User: How does an antibody grip a mostly helical surface where hydrophobic side chains lie among acidic and basic ones? The target is MazG, an NTP pyrophosphohydrolase with a putative catalytic core domain.

Target sequence: MNLDEKIKQHIPQDELLAQLAEECAELSQAALKLRRALTGINPTPVTAEEARKNLVEETADVYNVLGLLLDAEDNAEIYDIIRRKKARWVKRLEG

Starting antibody Fv: VH: EVQLVESGGGLIQPGGSLRLSCVVSGFTYILYVDSWIRQAPGKGLEWVSVIFFLGATAYADSVKGRFTISRDSSQNTLYLQMNSLRAEDTAVYYCARETLFGTAWGQGTLVTVSS VL: DIQMTQSPSPLSASVGDRVTITCQASQDVYSFLNWYQQKPGKAPKLLIHDATSLMAGVPSRFSGSGSGTDFTFTISSLQPEDIATYYCQQTYGVKRTFGGGTKVEIK

This is the structural model for those sequences.
């Protein structure tokens, strides 16, 4: 039994949804802190390098929870949506 | 460029086990889909298993319950654990990585299941 | 599961002929269909990505068209080095299934 299967045996779906919301809030905060470190307009006690490491960490936390919540059908659909949306975005910028 | 190298193939008796490895190197995109594909001697390409970027997996009916795909991201390595091997599993096994820009393949590793 | 029906299988043609291979999906796969060339003893080589996009370094005599369920792969003027087996693969579904292949031979 892999690590994801072990986690899901102990943590119900509604709790994973709550964890996703928490991790997304932390990721949002990390993004705003990196923006402040890069611009320097509103000083922050962390360097841009430290802020970027924190962004990467919070991104991994969101990824872990998404992997526990989403199955192969969801993954395939997400990949499709990304492919189509990126094509549309490039077209809008060029056009 | 993305490069994939398979290893772990060989001769095994029916009922035996093998683990195939696929080491991925070179530039890679964060959104990718990894697969194992096999080709029996003189036959066409058969999709075997997939692991998606968020970790979800799926299997061909012919291998479900016997084969397990996994990934070690720290080593950039894809695995196929093959248990309860049968003569019909004899094939060249390829790993492949799909990205938004195309699919890269390894050179393949031969698995022969024979008494 | 999405079945891919590929035809013809096999195919014989003369050097210089226009060669057409078709692939039909059992359900809509949008444009998420790849075309591969495989020569004996070698790994498959991706020629056409997402139905129509020619991979870098692939000769312009190769092309792909179609969307939805019906796809066509064309070699505008067959060359001796094009002797190979060609496969389609859909990459829309969870199971990334292949067509049965088309072995192209020179008459």
């Amino acid at each position: 039994m892999n690590l994801d299967e072990k986690i899901k045996q102990h943590i119900p779906q509604d709790e994973l949804l709550a964890q996703l919301a928490e991790e997304c809030a932390e990721l949002s905060q990390a993004a705003l802190k990196l923006r402040r470190a890069l611009t320097g307009i509103n000083p922050t006690p962390v360097t841009a390098e430290e802020a970027r490491k924190n962004l990467v960490e919070e991104t991994a936390d969101v990824y872990n929870v998404l992997g526990l919540l989403l199955d192969a059908e969801d993954n395939a659909e997400i990949y499709d949506i990304i492919r189509r949306k990126k094509a549309r975005w490039v077209k809008r910028l060029e056009g | 460029e993305v490069q994939l190298v398979e290893s772990g193939g060989g001769l095994i008796q029916p009922g035996g086990s093998l683990r195939l490895s696929c080491v991925v190197s070179g530039f890679t995109y964060i959104l990718y889909v990894d697969s194992w594909i096999r080709q029996a001697p003189g036959k066409g390409l058969e999709w075997v298993s997939v692991i998606f970027f968020l970790g979800a997996t799926a299997y061909a009916d012919s291998v479900k319950g016997r084969f397990t795909i996994s990934r070690d991201s720290s080593q950039n390595t894809l695995y196929l654990q093959m248990n309860s091997l049968r003569a019909e599993d004899t094939a060249v096994y390829y790993c492949a990585r799909e990205t938004l820009f195309g699919t890269a393949w390894g050179q393949g590793t031969l698995v022969t299941v024979s008494s | 599961d999405i079945q891919m029906t590929q035809s013809p299988s096999p195919l014989s043609a003369s050097v210089g002929d226009r060669v057409t291979i078709t692939c039909q999906a059992s359900q809509d796969v949008y444009s998420f269909l790849n075309w591969y060339q495989q020569k004996p003893g070698k790994a498959p080589k991706l020629l056409i990505h997402d139905a129509t996009s020619l991979m870098a370094g692939v000769p312009s005599r190769f092309s792909g068209s179609g969307s939805g369920t019906d796809f066509t792969f064309t070699i505008s003027s067959l060359q001796p080095e094009d002797i190979a087996t060609y496969y389609c693969q859909q990459t829309y579904g969870v199971k990334r299934t292949f067509g049965g292949g088309t072995k192209v031979e020179i008459k």

Model: It has to cover the nonpolar patches while leaving charged groups with partners or access to water. All structures and binding effects here are computed, with no experimental measurements behind them. Numbering is sequential along each chain. Antibody residues carry VH or VL, and unlabelled residues belong to the target.

User: What does VL Phe32Tyr do? The phenylalanine lies against Asp80, Arg83 and Arg84.

Model: It is predicted to be tolerated. The tyrosine hydrogen-bonds to Asp80 but leaves Arg84, while Arg83 trades polar contacts with VL Asp50 and VL Thr91 for a salt bridge to VH Glu98. Gains and losses may cancel, and the starting design remains the running best.

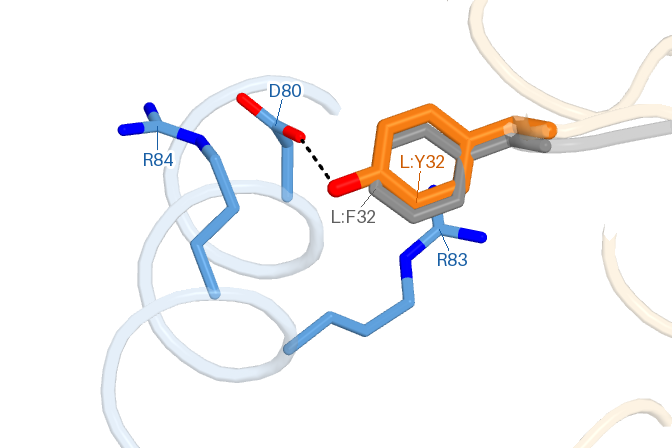
VL Phe32Tyr beside Asp80, Arg83 and Arg84, with the old side chain gray, the new one orange and target residues blue. The close-ups each come from a single predicted structure, whose polar contacts are dashed; the description keeps to bonds found in a majority of the models.

User: And VH Tyr29Gln, where the tyrosine hydrogen-bonds to Lys86?

Model: Predicted binding is essentially unchanged. Glutamine makes no lasting target contact, so that bond probably contributes little.

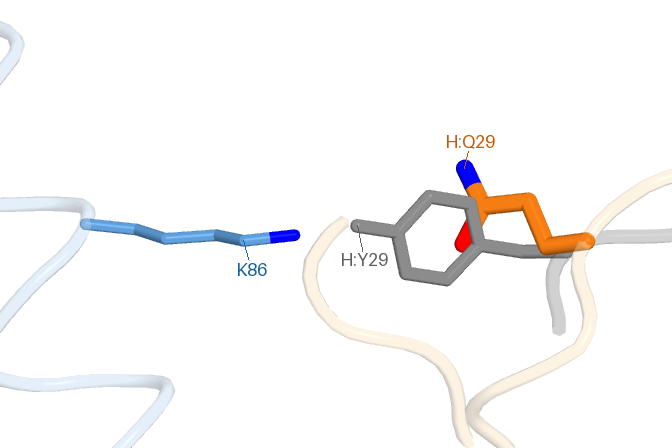
VH Tyr29Gln shown with Lys86.

User: VL Phe32Gln/Tyr92His replaces two rings that touch Asp80, the first also meeting Arg83 and Arg84. What follows?

Model: The pair is predicted to be tolerated. The glutamine rests against Asp80 and Arg83, and the histidine hydrogen-bonds to Asp80. This charged patch seems to accept polar partners too.

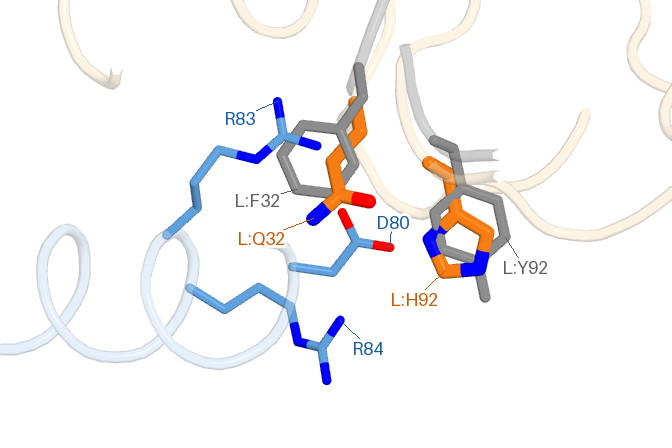
VL Phe32Gln/Tyr92His with Asp80, Arg83 and Arg84.

User: What about VH Leu54Trp? The leucine contacts Tyr63, Leu66 and Asn75, and its backbone hydrogen-bonds to Asn75.

Model: Predicted binding is sharply reduced, and the complex cannot be modelled reliably. The indole is probably too bulky for the space that leucine fills.

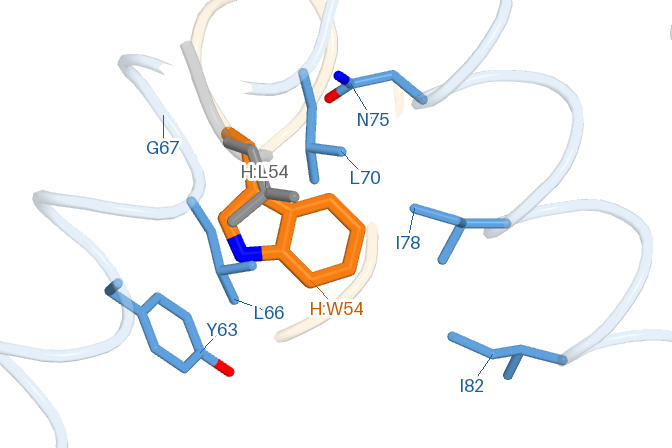
VH Leu54Trp among Tyr63, Leu66, Asn75 and their neighbors.

User: VL Val94 sits against Ala72 and Glu73. How does VL Val94His fare?

Model: It is predicted to be damaging. Histidine keeps Ala72 but loses Glu73, and new contacts from VH do not compensate. A compact nonpolar side chain may fit better here.

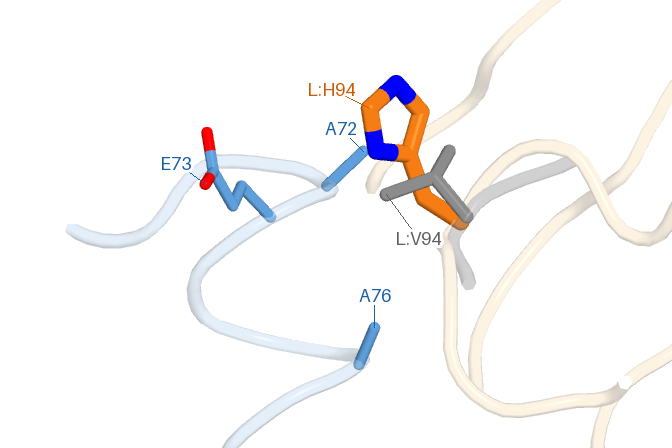
VL Val94His with Ala72, Glu73 and Ala76.

User: Consider VH Ala58Val/Glu98Met/Thr99Asn/Leu100Glu. The alanine grazes Ala72 and the glutamate grazes Tyr79. The threonine backbone bonds to Tyr79, and the leucine covers Tyr79, Arg83 and Lys86.

Model: This candidate has reduced predicted binding and no dependable pose. Glutamate might pair with the basic residues, but it could also sacrifice leucine's hydrophobic cover of Tyr79. No single mutation can be blamed.

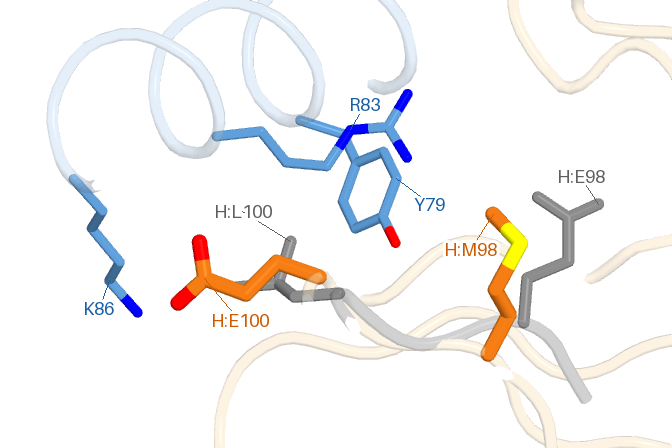
VH Leu100Glu and VH Glu98Met with Tyr79, Arg83 and Lys86.

User: And VH Leu31Phe/Glu98Met? The leucine touches Tyr79 and Ile82, while the glutamate only brushes Tyr79.

Model: Together they are predicted to be damaging. Methionine settles against Tyr79, while phenylalanine keeps only Ile82. Either a poorly fitting ring or the lost negative charge could be responsible.

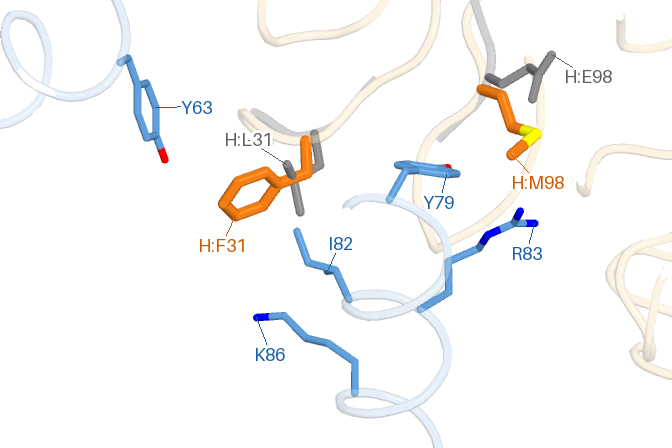
VH Leu31Phe/Glu98Met near Tyr79, Ile82 and Arg83.

User: What happens with VH Tyr29Val, at the tyrosine that bonds to Lys86?

Model: Predicted binding stays about level. Valine finds no stable partner, and VH Leu100 slips off Tyr79. As with glutamine, the result suggests that this tyrosine is dispensable.

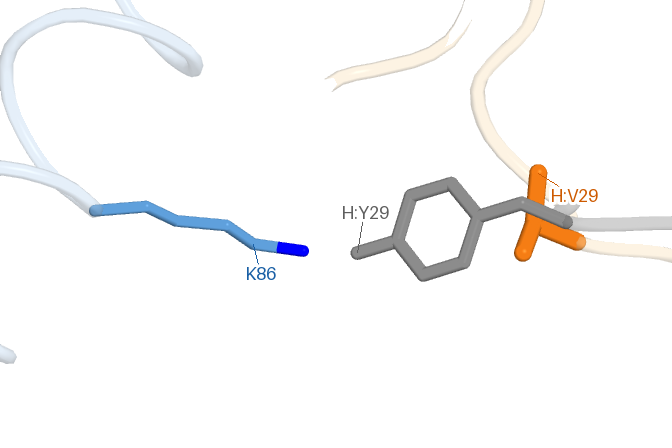
VH Tyr29Val shown with Lys86.

User: How about VH Leu54Ile/Gly55Glu/Glu98Arg/Thr99Pro? The leucine meets Tyr63, Leu66 and Asn75, and the glycine skims Asn75. The glutamate skims Tyr79, which the threonine backbone bonds to.

Model: The combination is predicted to be severely damaging, and its placement is uncertain. Proline restricts the backbone and lacks an amide hydrogen, while arginine may repel Arg83. These possibilities cannot be separated from the other mutations.

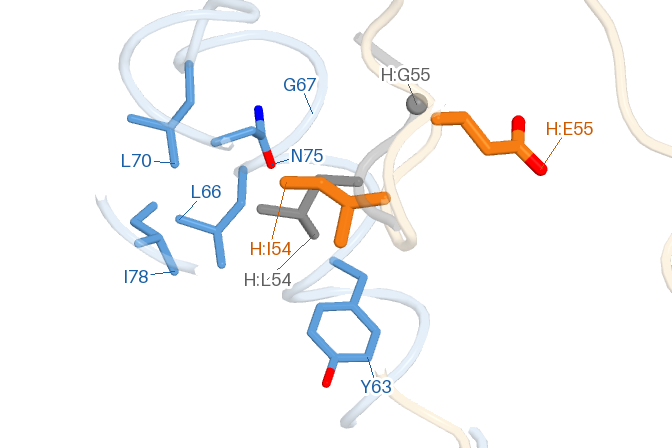
VH Leu54Ile and VH Gly55Glu near Tyr63, Leu66 and Asn75.

User: VH Phe53 rests on Ile78 and Tyr79. What does VH Phe53Asn do?

Model: Predicted binding is reduced, with no trustworthy pose. A small polar amide probably cannot replace a ring on this hydrophobic patch.

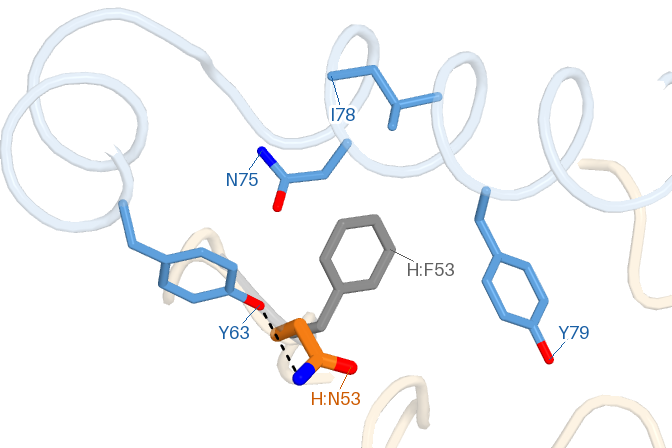
VH Phe53Asn with Tyr63, Asn75, Ile78 and Tyr79.

User: And VH Phe52Asn/Thr99Trp? The phenylalanine covers Asn75 and Ala76, and the threonine has its backbone bond to Tyr79.

Model: Here predicted binding is greatly reduced, and no arrangement emerges clearly. Lost aromatic packing, crowding by tryptophan, or both could account for it.

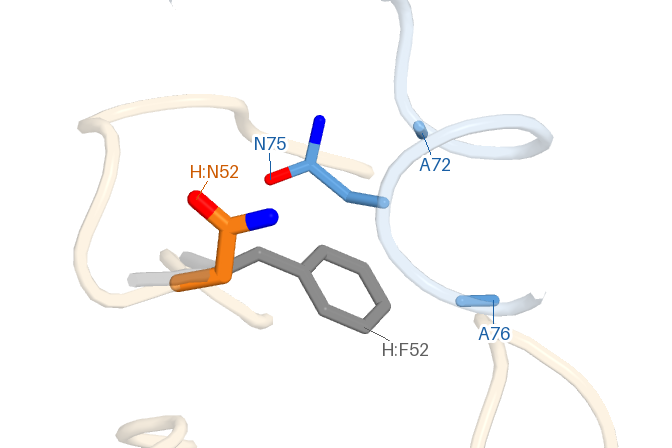
VH Phe52Asn laid onto the earlier design's pose, with Ala72, Asn75 and Ala76.

User: What of VH Phe52Trp/Ala56Phe with VL Phe32Trp/Arg96Trp? In order, the old residues touch Asn75 and Ala76; Asp71 and Ala72; and Asp80, Arg83 and Arg84. VL Arg96 sits near the like-charged Arg83.

Model: This candidate is predicted to be damaging. VH Trp52 additionally reaches Tyr79, and VH Phe56 spreads to Gly67, Leu70 and Asn75. VL Trp32 hydrogen-bonds to Asp80, VL Trp96 has no lasting partner, and VL Tyr92 leaves Asp80. The contacts do not explain the decline, but they show that broader coverage need not help.

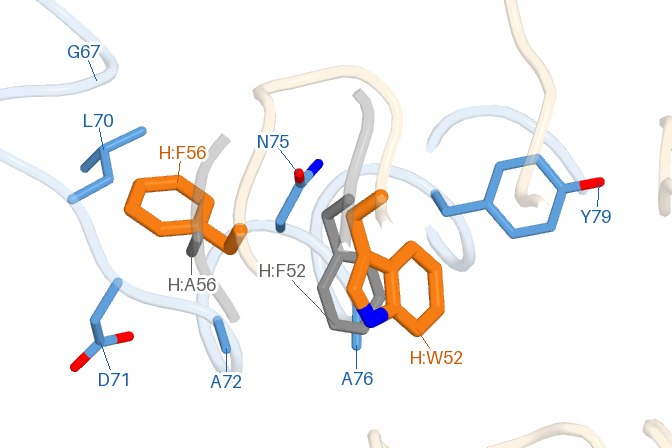
VH Phe52Trp/Ala56Phe near Gly67, Leu70, Asn75 and Tyr79.

User: Take VH Leu54Tyr/Gly55Ser/Leu100Asn with VL Tyr92Arg. VH Leu54 meets Tyr63, Leu66 and Asn75, and the glycine grazes Asn75. VH Leu100 covers Tyr79, Arg83 and Lys86, and the tyrosine touches Asp80.

Model: Predicted binding is reduced, and the pose is unreliable. Replacing both leucines with more polar residues may disrupt packing, though neither mutation is isolated.

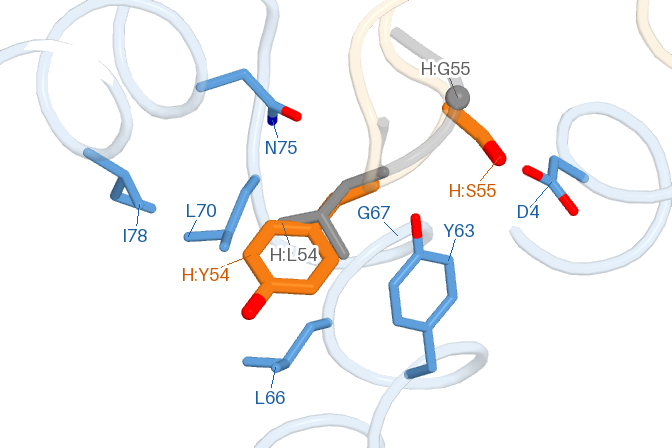
VH Leu54Tyr and VH Gly55Ser near Asp4, Tyr63, Leu66 and Asn75.

User: And VH Leu31Ala/Phe53Leu/Leu54Met with VL Tyr92Asn? The old VH residues together cover Tyr63, Leu66, Asn75, Ile78, Tyr79 and Ile82, while the tyrosine touches Asp80.

Model: The set is predicted to be damaging, and the contacts cannot be placed with confidence. The VH replacements are all nonpolar, so size and shape may matter, though the VL mutation could contribute.

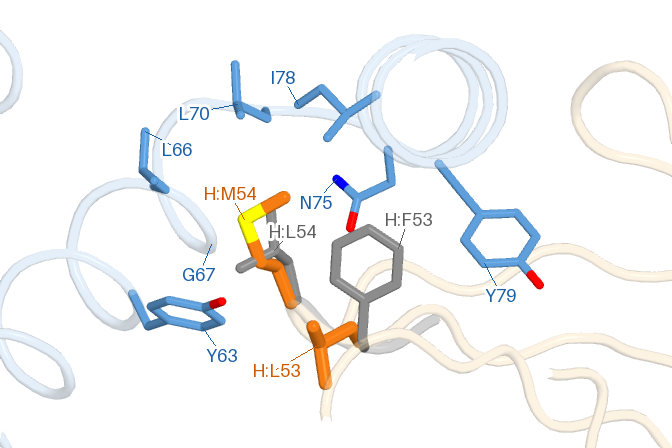
VH Phe53Leu and VH Leu54Met near Tyr63, Leu66, Ile78 and Tyr79.

User: What does VL Tyr92Lys do, replacing the ring against Asp80?

Model: It is predicted to be advantageous, and this candidate becomes the running best. Lysine only brushes Ala76 and Arg83, VL Tyr30 now lies against Asp80, and VL Asp50 loses its salt bridge to Arg83. Positive charge near Asp80 might help, but the contacts give no clear explanation.

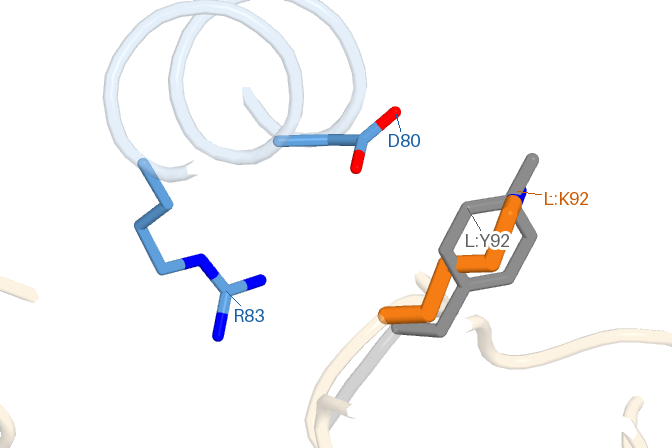
VL Tyr92Lys with Asp80 and Arg83.

User: On that background, what about VL Tyr30Gln? The tyrosine touches Asp80 and Arg84.

Model: Predicted binding is practically unchanged, so the mutation is not kept. Glutamine hydrogen-bonds to Arg84, and VL Lys92 forms a salt bridge with Asp80. These polar contacts may merely offset the lost ring packing.

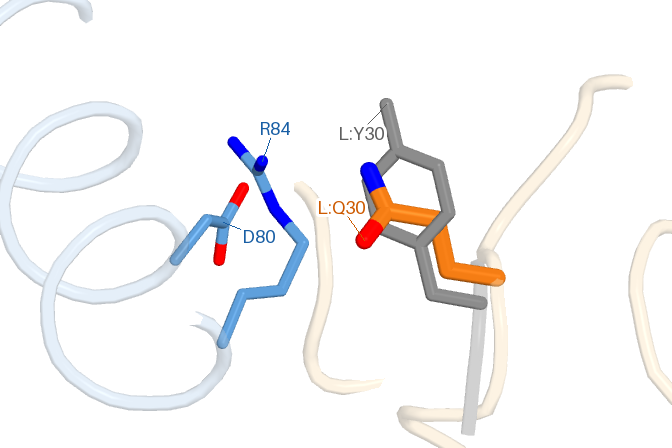
VL Tyr30Gln with Asp80 and Arg84.

User: How does VH Gly55Arg/Ala56Gly fare? The glycine skims Asn75, and the alanine contacts Asp71 and Ala72.

Model: Predicted binding is improved, and both mutations join VL Lys92 in the running best. Arginine lies along Gly67, forms a salt bridge with Asp4 and hydrogen-bonds to the Asn64 backbone. The new glycine's backbone bonds to Asn75, while VH Leu31 loses Tyr79 and VH Leu54 stops packing against Asn75. Arginine's reach and glycine's flexibility may cooperate, but neither is tested alone.

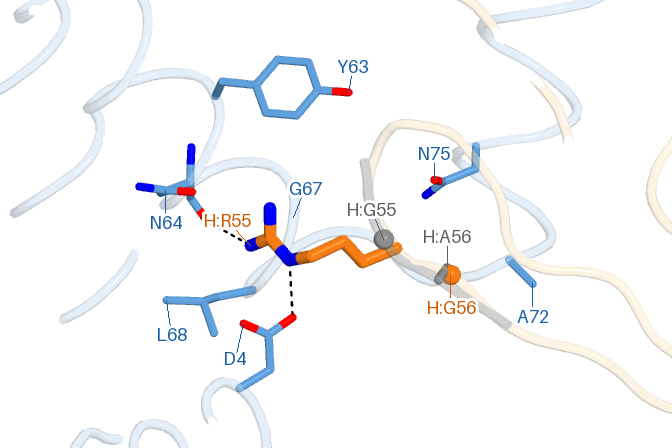
VH Gly55Arg/Ala56Gly near Asp4, Asn64, Gly67 and Asn75.

User: And VH Ile30Met/Thr99Ser/Phe101Tyr with VL Ser31Asp? The isoleucine touches Tyr63, the threonine backbone bonds to Tyr79, and the other two have no consistent target contact.

Model: This candidate is predicted to be advantageous and becomes the running best. Methionine and serine preserve the old contacts, while the new tyrosine and aspartate stay clear of the target. VL Asp50 regains its salt bridge to Arg83 as VH Glu98 loses one, and VH Leu54 loses its backbone bond to Asn75. These shifts leave the gain unexplained.

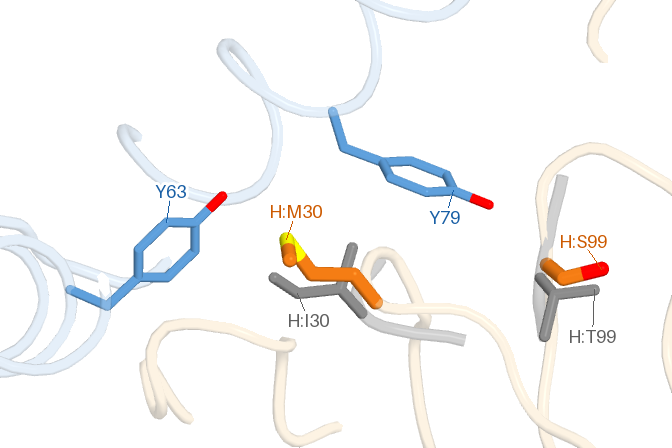
VH Ile30Met and VH Thr99Ser with Tyr63 and Tyr79.

User: Which design is best overall?

Model: That last candidate, which carries VH Ile30Met/Gly55Arg/Ala56Gly/Thr99Ser/Phe101Tyr and VL Ser31Asp/Tyr92Lys. Its predicted binding is greatly improved over the start, though confidence in the modelled interface is only moderate.

Its sequence: VH: EVQLVESGGGLIQPGGSLRLSCVVSGFTYMLYVDSWIRQAPGKGLEWVSVIFFLRGTAYADSVKGRFTISRDSSQNTLYLQMNSLRAEDTAVYYCARESLYGTAWGQGTLVTVSS VL: DIQMTQSPSPLSASVGDRVTITCQASQDVYDFLNWYQQKPGKAPKLLIHDATSLMAGVPSRFSGSGSGTDFTFTISSLQPEDIATYYCQQTKGVKRTFGGGTKVEIK

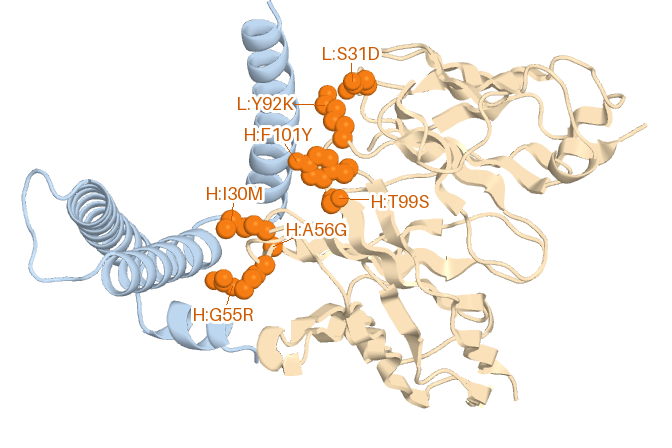
The whole final complex, with the target pale blue, the antibody pale orange and side chains that differ from the start as orange spheres.

User: So what does this target want from a binder?

Model: The predictions favor a closely fitted hydrophobic center with polar edges. Single mutations support leucine at VH 54 against Tyr63 and Leu66, phenylalanine at VH 53 against Ile78 and Tyr79, and compact valine at VL 94 beside Ala72 and Glu73. VH Leu31, VH Phe52 and VH Leu100 also look worth keeping, although they change only in combinations.

At the edges, the predictions favor VH Arg55 reaching Asp4, paired with VH Gly56, and lysine at VL 92. VL 30 and VL 32 accept aromatic or polar side chains near Asp80 and Arg84, and VH 29 is permissive. The things to avoid are tryptophan at VH 54, a small polar residue at VH 53, histidine at VL 94, and adding several large rings simply to cover more surface.